# Exploring a minibinder's interface with EutN

The target is the bacterial ethanolamine utilization protein EutN.

Target sequence: MQAARVLGNATSTVKHRTLENLKLLICQPLTADGKSPDGAPLVAVDRFGAGAGELVMLTSDGSAVKEMFSVENSPIRWAVLGLLDE

Starting binder sequence: SNYSLSDFAANVTVVDKDTGEEVPHEVTLSAEDGILTVNVTLIGYVDVDLLVLILASYEKDGKVTILGVEIFFVKKENGKIREFEREFSYPNN

Predicted structure:
Amino acid sequence: MQAARVLGNATSTVKHRTLENLKLLICQPLTADGKSPDGAPLVAVDRFGAGAGELVMLTSDGSAVKEMFSVENSPIRWAVLGLLDE
Amino acid sequence: SNYSLSDFAANVTVVDKDTGEEVPHEVTLSAEDGILTVNVTLIGYVDVDLLVLILASYEKDGKVTILGVEIFFVKKENGKIREFEREFSYPNN
Repeated sequence: MQAARVLGNATSTVKHRTLENLKLLICQPLTADGKSPDGAPLVAVDRFGAGAGELVMLTSDGSAVKEMFSVENSPIRWAVLGLLDE
Repeated sequence: SNYSLSDFAANVTVVDKDTGEEVPHEVTLSAEDGILTVNVTLIGYVDVDLLVLILASYEKDGKVTILGVEIFFVKKENGKIREFEREFSYPNN
């Protein structure tokens, strides 16, 4: 699991049918304290409607990503598990 | 207005289109004249169709700027595809 802050939404530039209807977020991973950047931004798929500035919990579990979004064999390795309170 | 190459980052994910397994690769960045080039080189023999995600960014003075997100398909060519790249514009002034 990985805490992150939403930087904004992403739009796929590839017209691949399995990706066209996904809500994609650009997220800044945070260290365990939830305060400091922990590496470069990453892309996560979302079903919660998280917006820029929100704190989220991410999973990199491929089974969870596939199950949550019915997306097979996708390069998207992260999904939003939920919103976090600050 | 001055950028160091170390200010740029790329998160690159490469998977087999048919299995979803990650495909080993290396990433090389170069930046010149307002263009960041993200080169992806496959490691080992690869003869499968790929789905690729590239997220390019830079960080300066604690601020992160997103240059772009590309998600694209790479057709196998009987194992002949060994590398590919994408370009992202950044302000160069």

All structures here are computed, so every effect on binding is a prediction rather than a measurement.

## 1. L55E

L55E is predicted to weaken binding. Binder L55 sits on strand 4, against a hydrophobic patch formed by target I26, P41, L42 and V43. With glutamate there, the binder cannot be placed reliably on the target. The likely problem is the cost of stripping water from a carboxylate to bury it among nonpolar side chains. The starting design remains the incumbent.

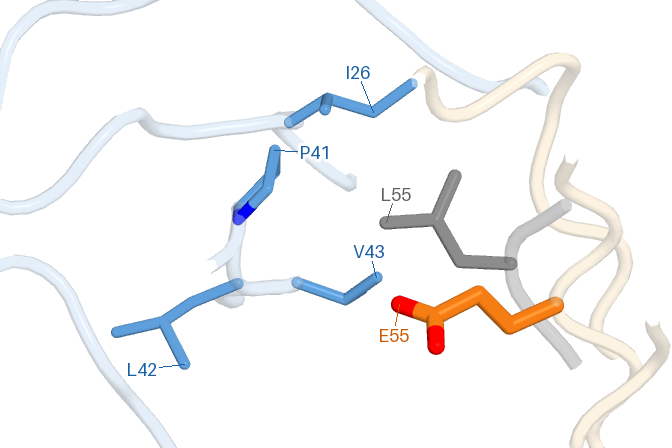
L55E beside target I26, P41, L42 and V43, with the old side chain in gray, the new one in orange and target residues in blue. Here and below, any dashes link polar atoms that lie close in one sampled model; a bond that most other predictions lack is treated as absent in the text.

## 2. V15S

With V15S, predicted binding is about the same. The valine, on binder strand 1, rests on target P75, whereas serine only grazes target S74 and P75. This small hydrophobic contact seems to contribute little, but serine offers no advantage, and the incumbent keeps V15.

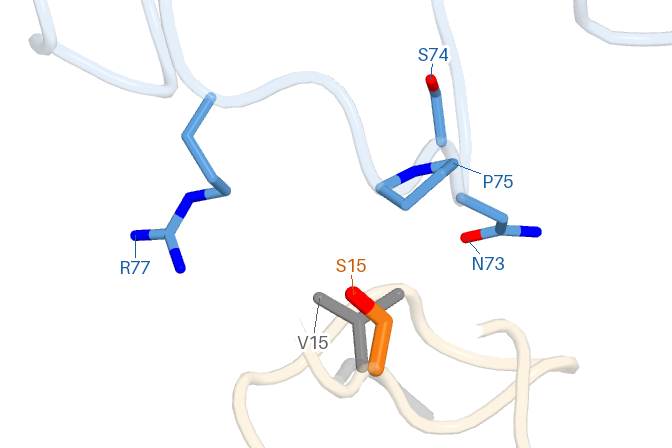
V15S with target N73, S74, P75 and R77.

## 3. L51E+L55R

The L51E+L55R variant is predicted to bind worse and is set aside. Both leucines belong to binder strand 4, where L51 meets target H16 and P75 and L55 covers the patch around target I26 and V43. With both charged, no dependable binding arrangement emerges. Their effects cannot be separated, though the result fits a need to keep this face of the strand nonpolar.

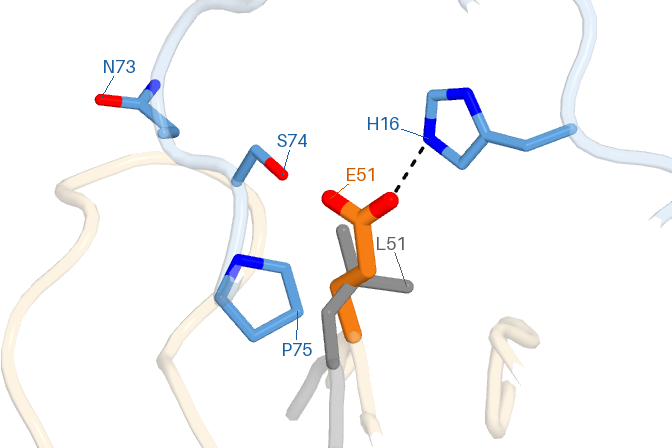
The L51E change with target H16, N73, S74 and P75.

## 4. K63E

Predicted binding is stronger with K63E. Neither lysine nor glutamate at this position on binder strand 5 makes a lasting contact with the target, although the binder shifts on its site. Reversing a charge could alter longer-range electrostatics or the binder's own sheet, but the contacts do not explain the gain. This variant becomes the incumbent.

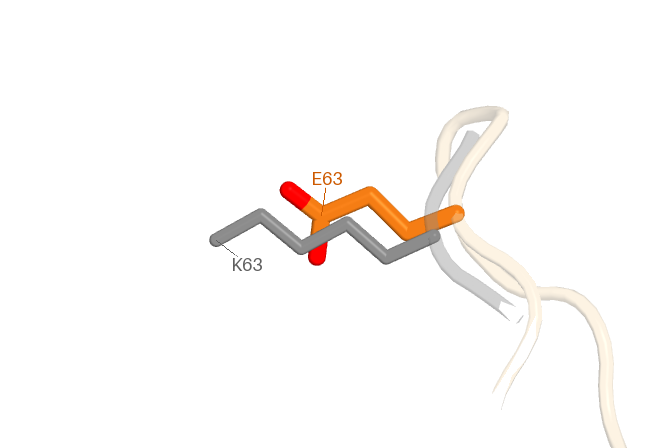
K63E, with no target residue near enough to draw.

## 5. D18M

D18M leaves predicted binding weaker and is not kept. Binder D18 lies in a loop and makes a backbone hydrogen bond to target N73. Methionine has no consistent partner on the target, and the binder docks differently. Aspartate often stabilizes turns by bonding to nearby backbone amides, so its side chain may hold this loop in the shape that reaches the target.

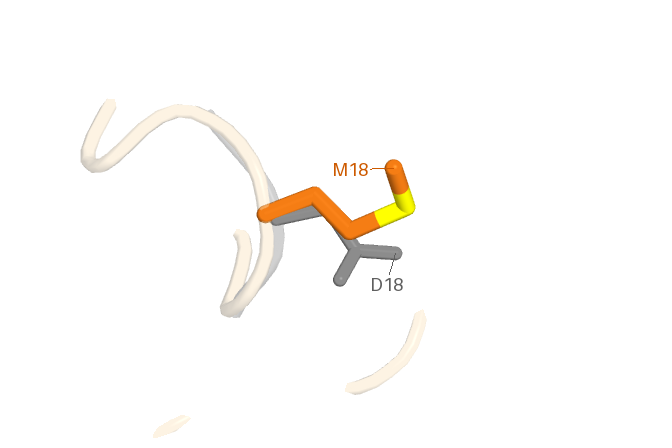
D18M, with the old binder overlaid on the new pose and no target residue close enough to show.

## 6. F73N

F73N makes little difference to predicted binding. In the incumbent, F73 on binder strand 5 lies against target H16 and also makes a backbone hydrogen bond to it. Asparagine keeps neither interaction, and the binder takes up a different pose. Either those contacts are dispensable or the new arrangement compensates for them. The incumbent stands.

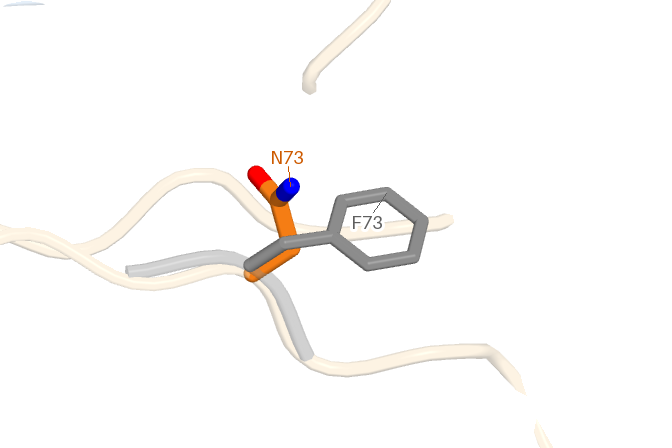
F73N, with the old binder superimposed on the new pose and no target residue within drawing range.

## 7. E22K

The E22K variant is predicted to bind worse. Binder loop residue E22 forms a salt bridge with target R77. Lysine instead lies against target A10, in a different docking arrangement. The reversal removes an attraction and would put like charges together in the old pose, which plausibly accounts for both the move and the loss. E22 stays.

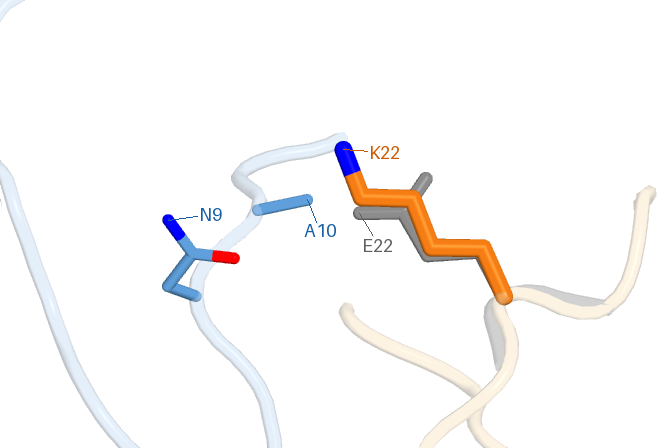
E22K with target N9 and A10, the old binder overlaid on the new pose.

## 8. V52L

Predicted binding is much weaker with V52L, and the change is dropped. Binder V52, on strand 4, only brushes target P75, yet the leucine variant has no convincing placement on the target. So light a contact does not explain so large a loss. Side chains alternate between the faces of a strand, and binder L51 and L53 face the target, so V52 probably points into the binder's own fold. A larger residue without valine's β-branch may fit poorly there.

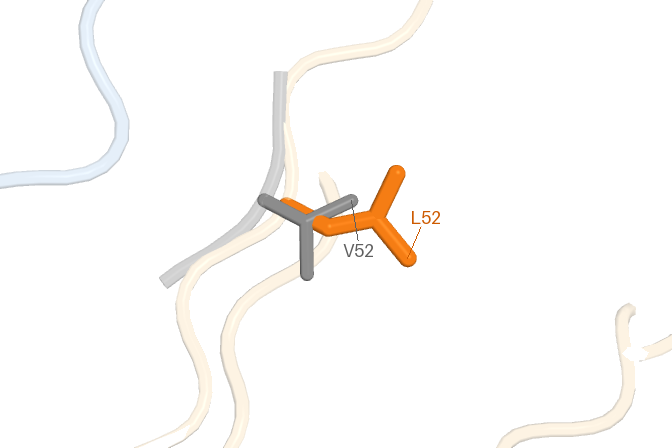
V52L laid onto the earlier design's pose, with no target residue near enough to draw.

## 9. L55W+I71K

Together, L55W+I71K are predicted to weaken binding greatly. Binder L55 normally fits against target I26, P41, L42 and V43, while I71 on binder strand 5 contacts target L19. The variant yields no trustworthy pose. Tryptophan may be too bulky for the leucine's space, and lysine brings a charge to a hydrophobic contact, but either or both could be responsible. Neither is carried forward.

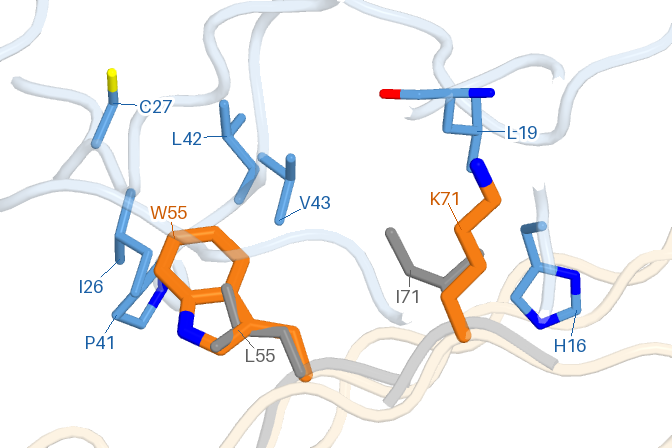
L55W+I71K laid onto the earlier design's pose, among target residues including L19, I26, P41, L42 and V43.

## 10. F73L

F73L is predicted to strengthen binding. The binder gives up the phenylalanine's packing and backbone hydrogen bond with target H16, and leucine makes no persistent contact in their place. The contacts therefore do not account for the gain. Asparagine loses the same interactions without any benefit, so the difference may lie in leucine being better suited to a strand than asparagine is. The incumbent now carries K63E+F73L.

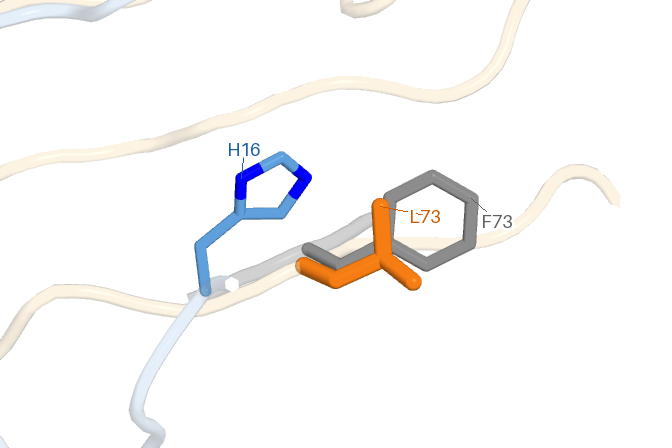
F73L next to target H16.

## 11. K17Y

With K17Y, the binder is predicted to bind worse. Its loop residue K17 makes only glancing contact with target H16 and N73, while tyrosine settles against that histidine. Closer packing is evidently not enough. The ring may strain the loop, or the positive charge may be useful, but the contacts leave the cause open. K17 is retained.

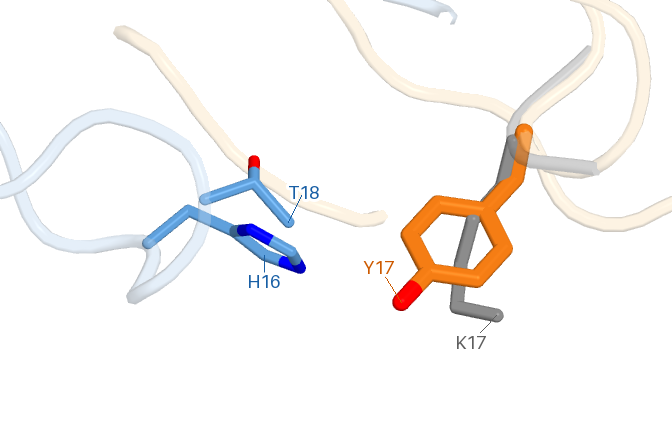
K17Y with target H16 and T18.

## 12. L51F

Predicted binding is essentially unchanged by L51F. On binder strand 4, leucine touches target H16 and P75; phenylalanine keeps these and extends to target L19 and S74. There appears to be room for an aromatic ring, though the broader contact brings no clear benefit by itself. The incumbent stays as it is.

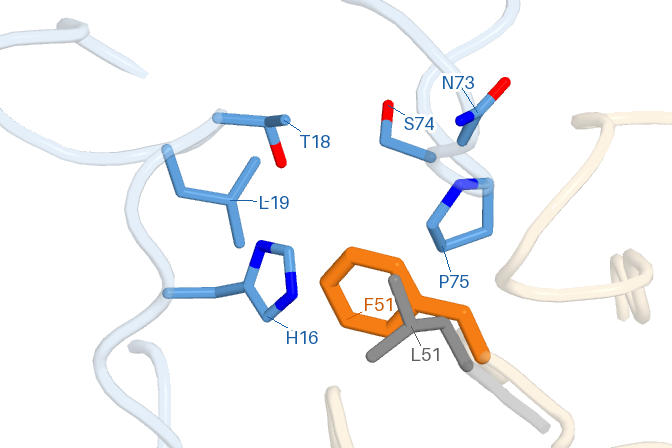
L51F among target H16, T18, L19, N73, S74 and P75.

## 13. I66F

I66F gives weaker predicted binding and is discarded. Binder I66, on strand 5, nestles against target L7, I26 and P41. In the variant the binder docks differently, and the phenylalanine meets another surface altogether: target L19, F69, V71, N73, S74 and P75. That relocation suggests the ring does not fit the original site.

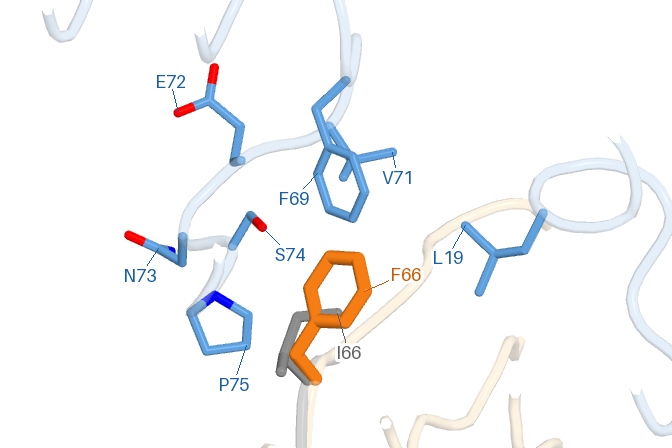
I66F with target L19, F69 and V71 through P75, the old binder overlaid on the new pose.

## 14. D18Y+E70P

The D18Y+E70P variant is predicted to bind far worse. The pose changes, and binder position 18 loses its backbone hydrogen bond to target N73, as it does with methionine. Position 70, on binder strand 5, has no stable target contact before or after, but proline lacks an amide hydrogen and can disrupt strand pairing. Damage to both loop and sheet is plausible, with neither isolated here. The incumbent holds.

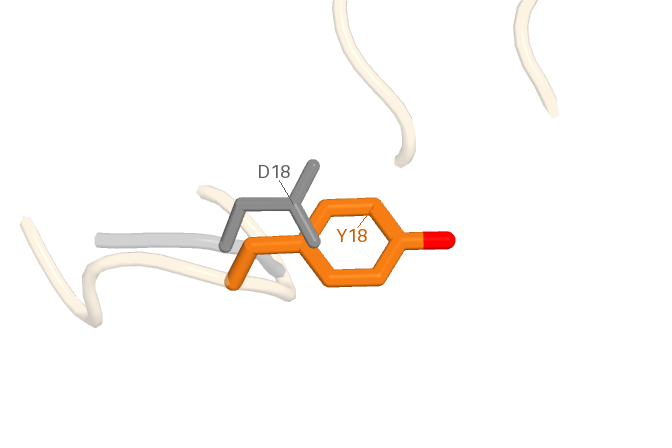
The D18Y change, with the old binder laid onto the new pose and no target residue close enough to draw.

## 15. I66S

I66S is predicted to weaken binding, so the binder keeps I66. Serine still touches target I26 but loses the isoleucine's contacts with target L7 and P41, probably leaving that nonpolar surface poorly covered. Taken with I66F, this suggests a site suited to a medium-sized aliphatic side chain.

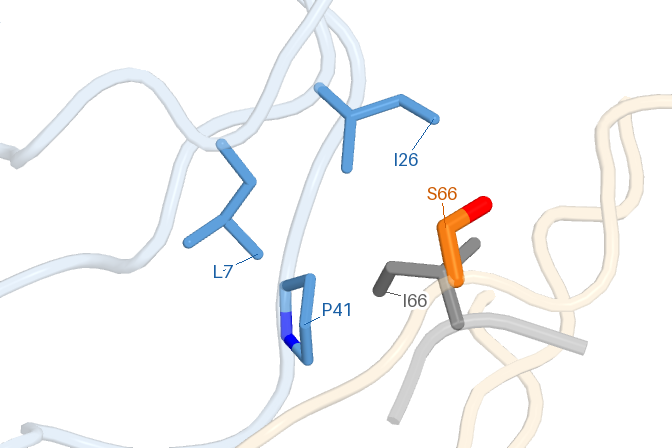
I66S with target L7, I26 and P41.

## 16. L51F+L73E

The L51F+L73E variant is predicted to bind better and becomes the incumbent. Binder F51 again adds target L19 and S74 to its contacts with H16 and P75. Where binder L73 has no regular partner, E73 lies against target H16 and hydrogen bonds to it, a natural pairing for a carboxylate and an imidazole. Since L51F alone is neutral in the same background, the glutamate appears to make the difference. Whether it needs F51 alongside it is untested.

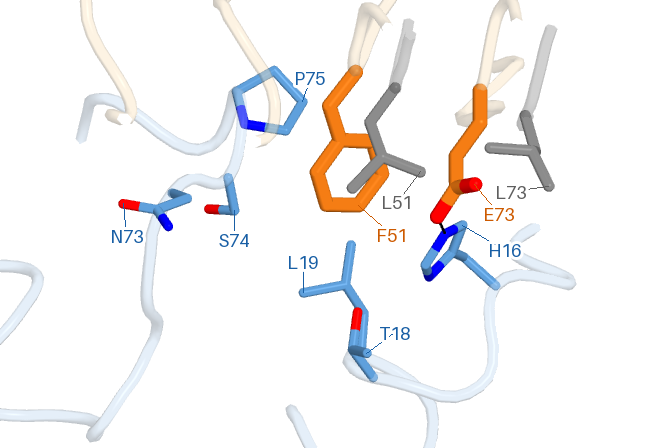
L51F+L73E with target H16, T18, L19, N73, S74 and P75.

## 17. G20T

Predicted binding is weaker with G20T. Binder loop residue G20 makes a backbone hydrogen bond to target N73. Threonine instead presses against that asparagine and makes a backbone hydrogen bond to target R77. Binder F51 gains contact with target N73, but binder K17 and D18 lose their backbone hydrogen bonds to it. Glycine probably permits a turn that β-branched threonine cannot easily adopt. The change is not kept.

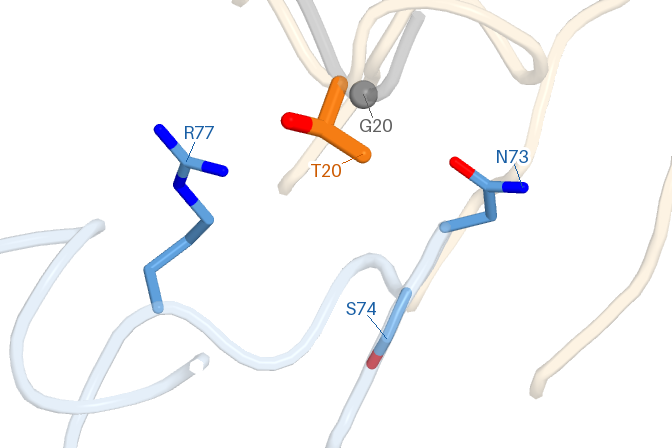
G20T with target N73, S74 and R77.

## The final design and what EutN asks of a binder

The best design is variant 16, which differs from the start by L51F+K63E+F73E. Its predicted binding is much stronger than the starting design's, and its interface is modelled with confidence.

Final sequence: SNYSLSDFAANVTVVDKDTGEEVPHEVTLSAEDGILTVNVTLIGYVDVDLFVLILASYEKDGEVTILGVEIFEVKKENGKIREFEREFSYPNN

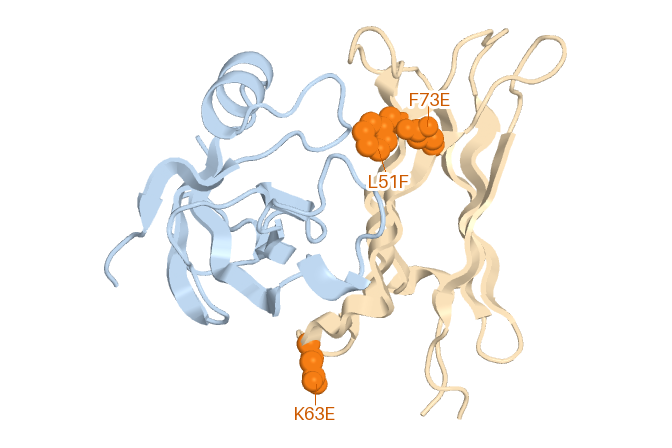
The whole final complex, with the target in pale blue, the binder in pale orange and the side chains changed by L51F+K63E+F73E as orange spheres.

The predictions favor a hydrophobic face on binder strands 4 and 5. Binder L55 and I66 cover the patch around target I26 and P41, where medium-sized aliphatic side chains fare best among those tried. Binder L53, V69 and I71 extend this face over target V43, P75, V14 and L19, though none is tested alone. Binder position 51 accepts leucine or phenylalanine, and position 15 tolerates serine.

Around that face, the predictions favor specific polar contacts. The binder loop does best with D18 and G20, preserving backbone hydrogen bonds to target N73, and with an acidic residue at 22 opposite target R77. Glutamate at binder position 73, in the company of F51, suits target H16. Glutamate at binder position 63 also helps, without a direct contact to explain it.

The changes to avoid, by these predictions, are charge on the hydrophobic face, a small polar or aromatic side chain at binder position 66, positive charge at 22, and bulkier residues at 17, 18 or 20. Tryptophan at 55 and proline at 70 are suspect, though each appears only with another change. Binder V52 is best left alone: a residue that scarcely meets the target may still support the surface that does.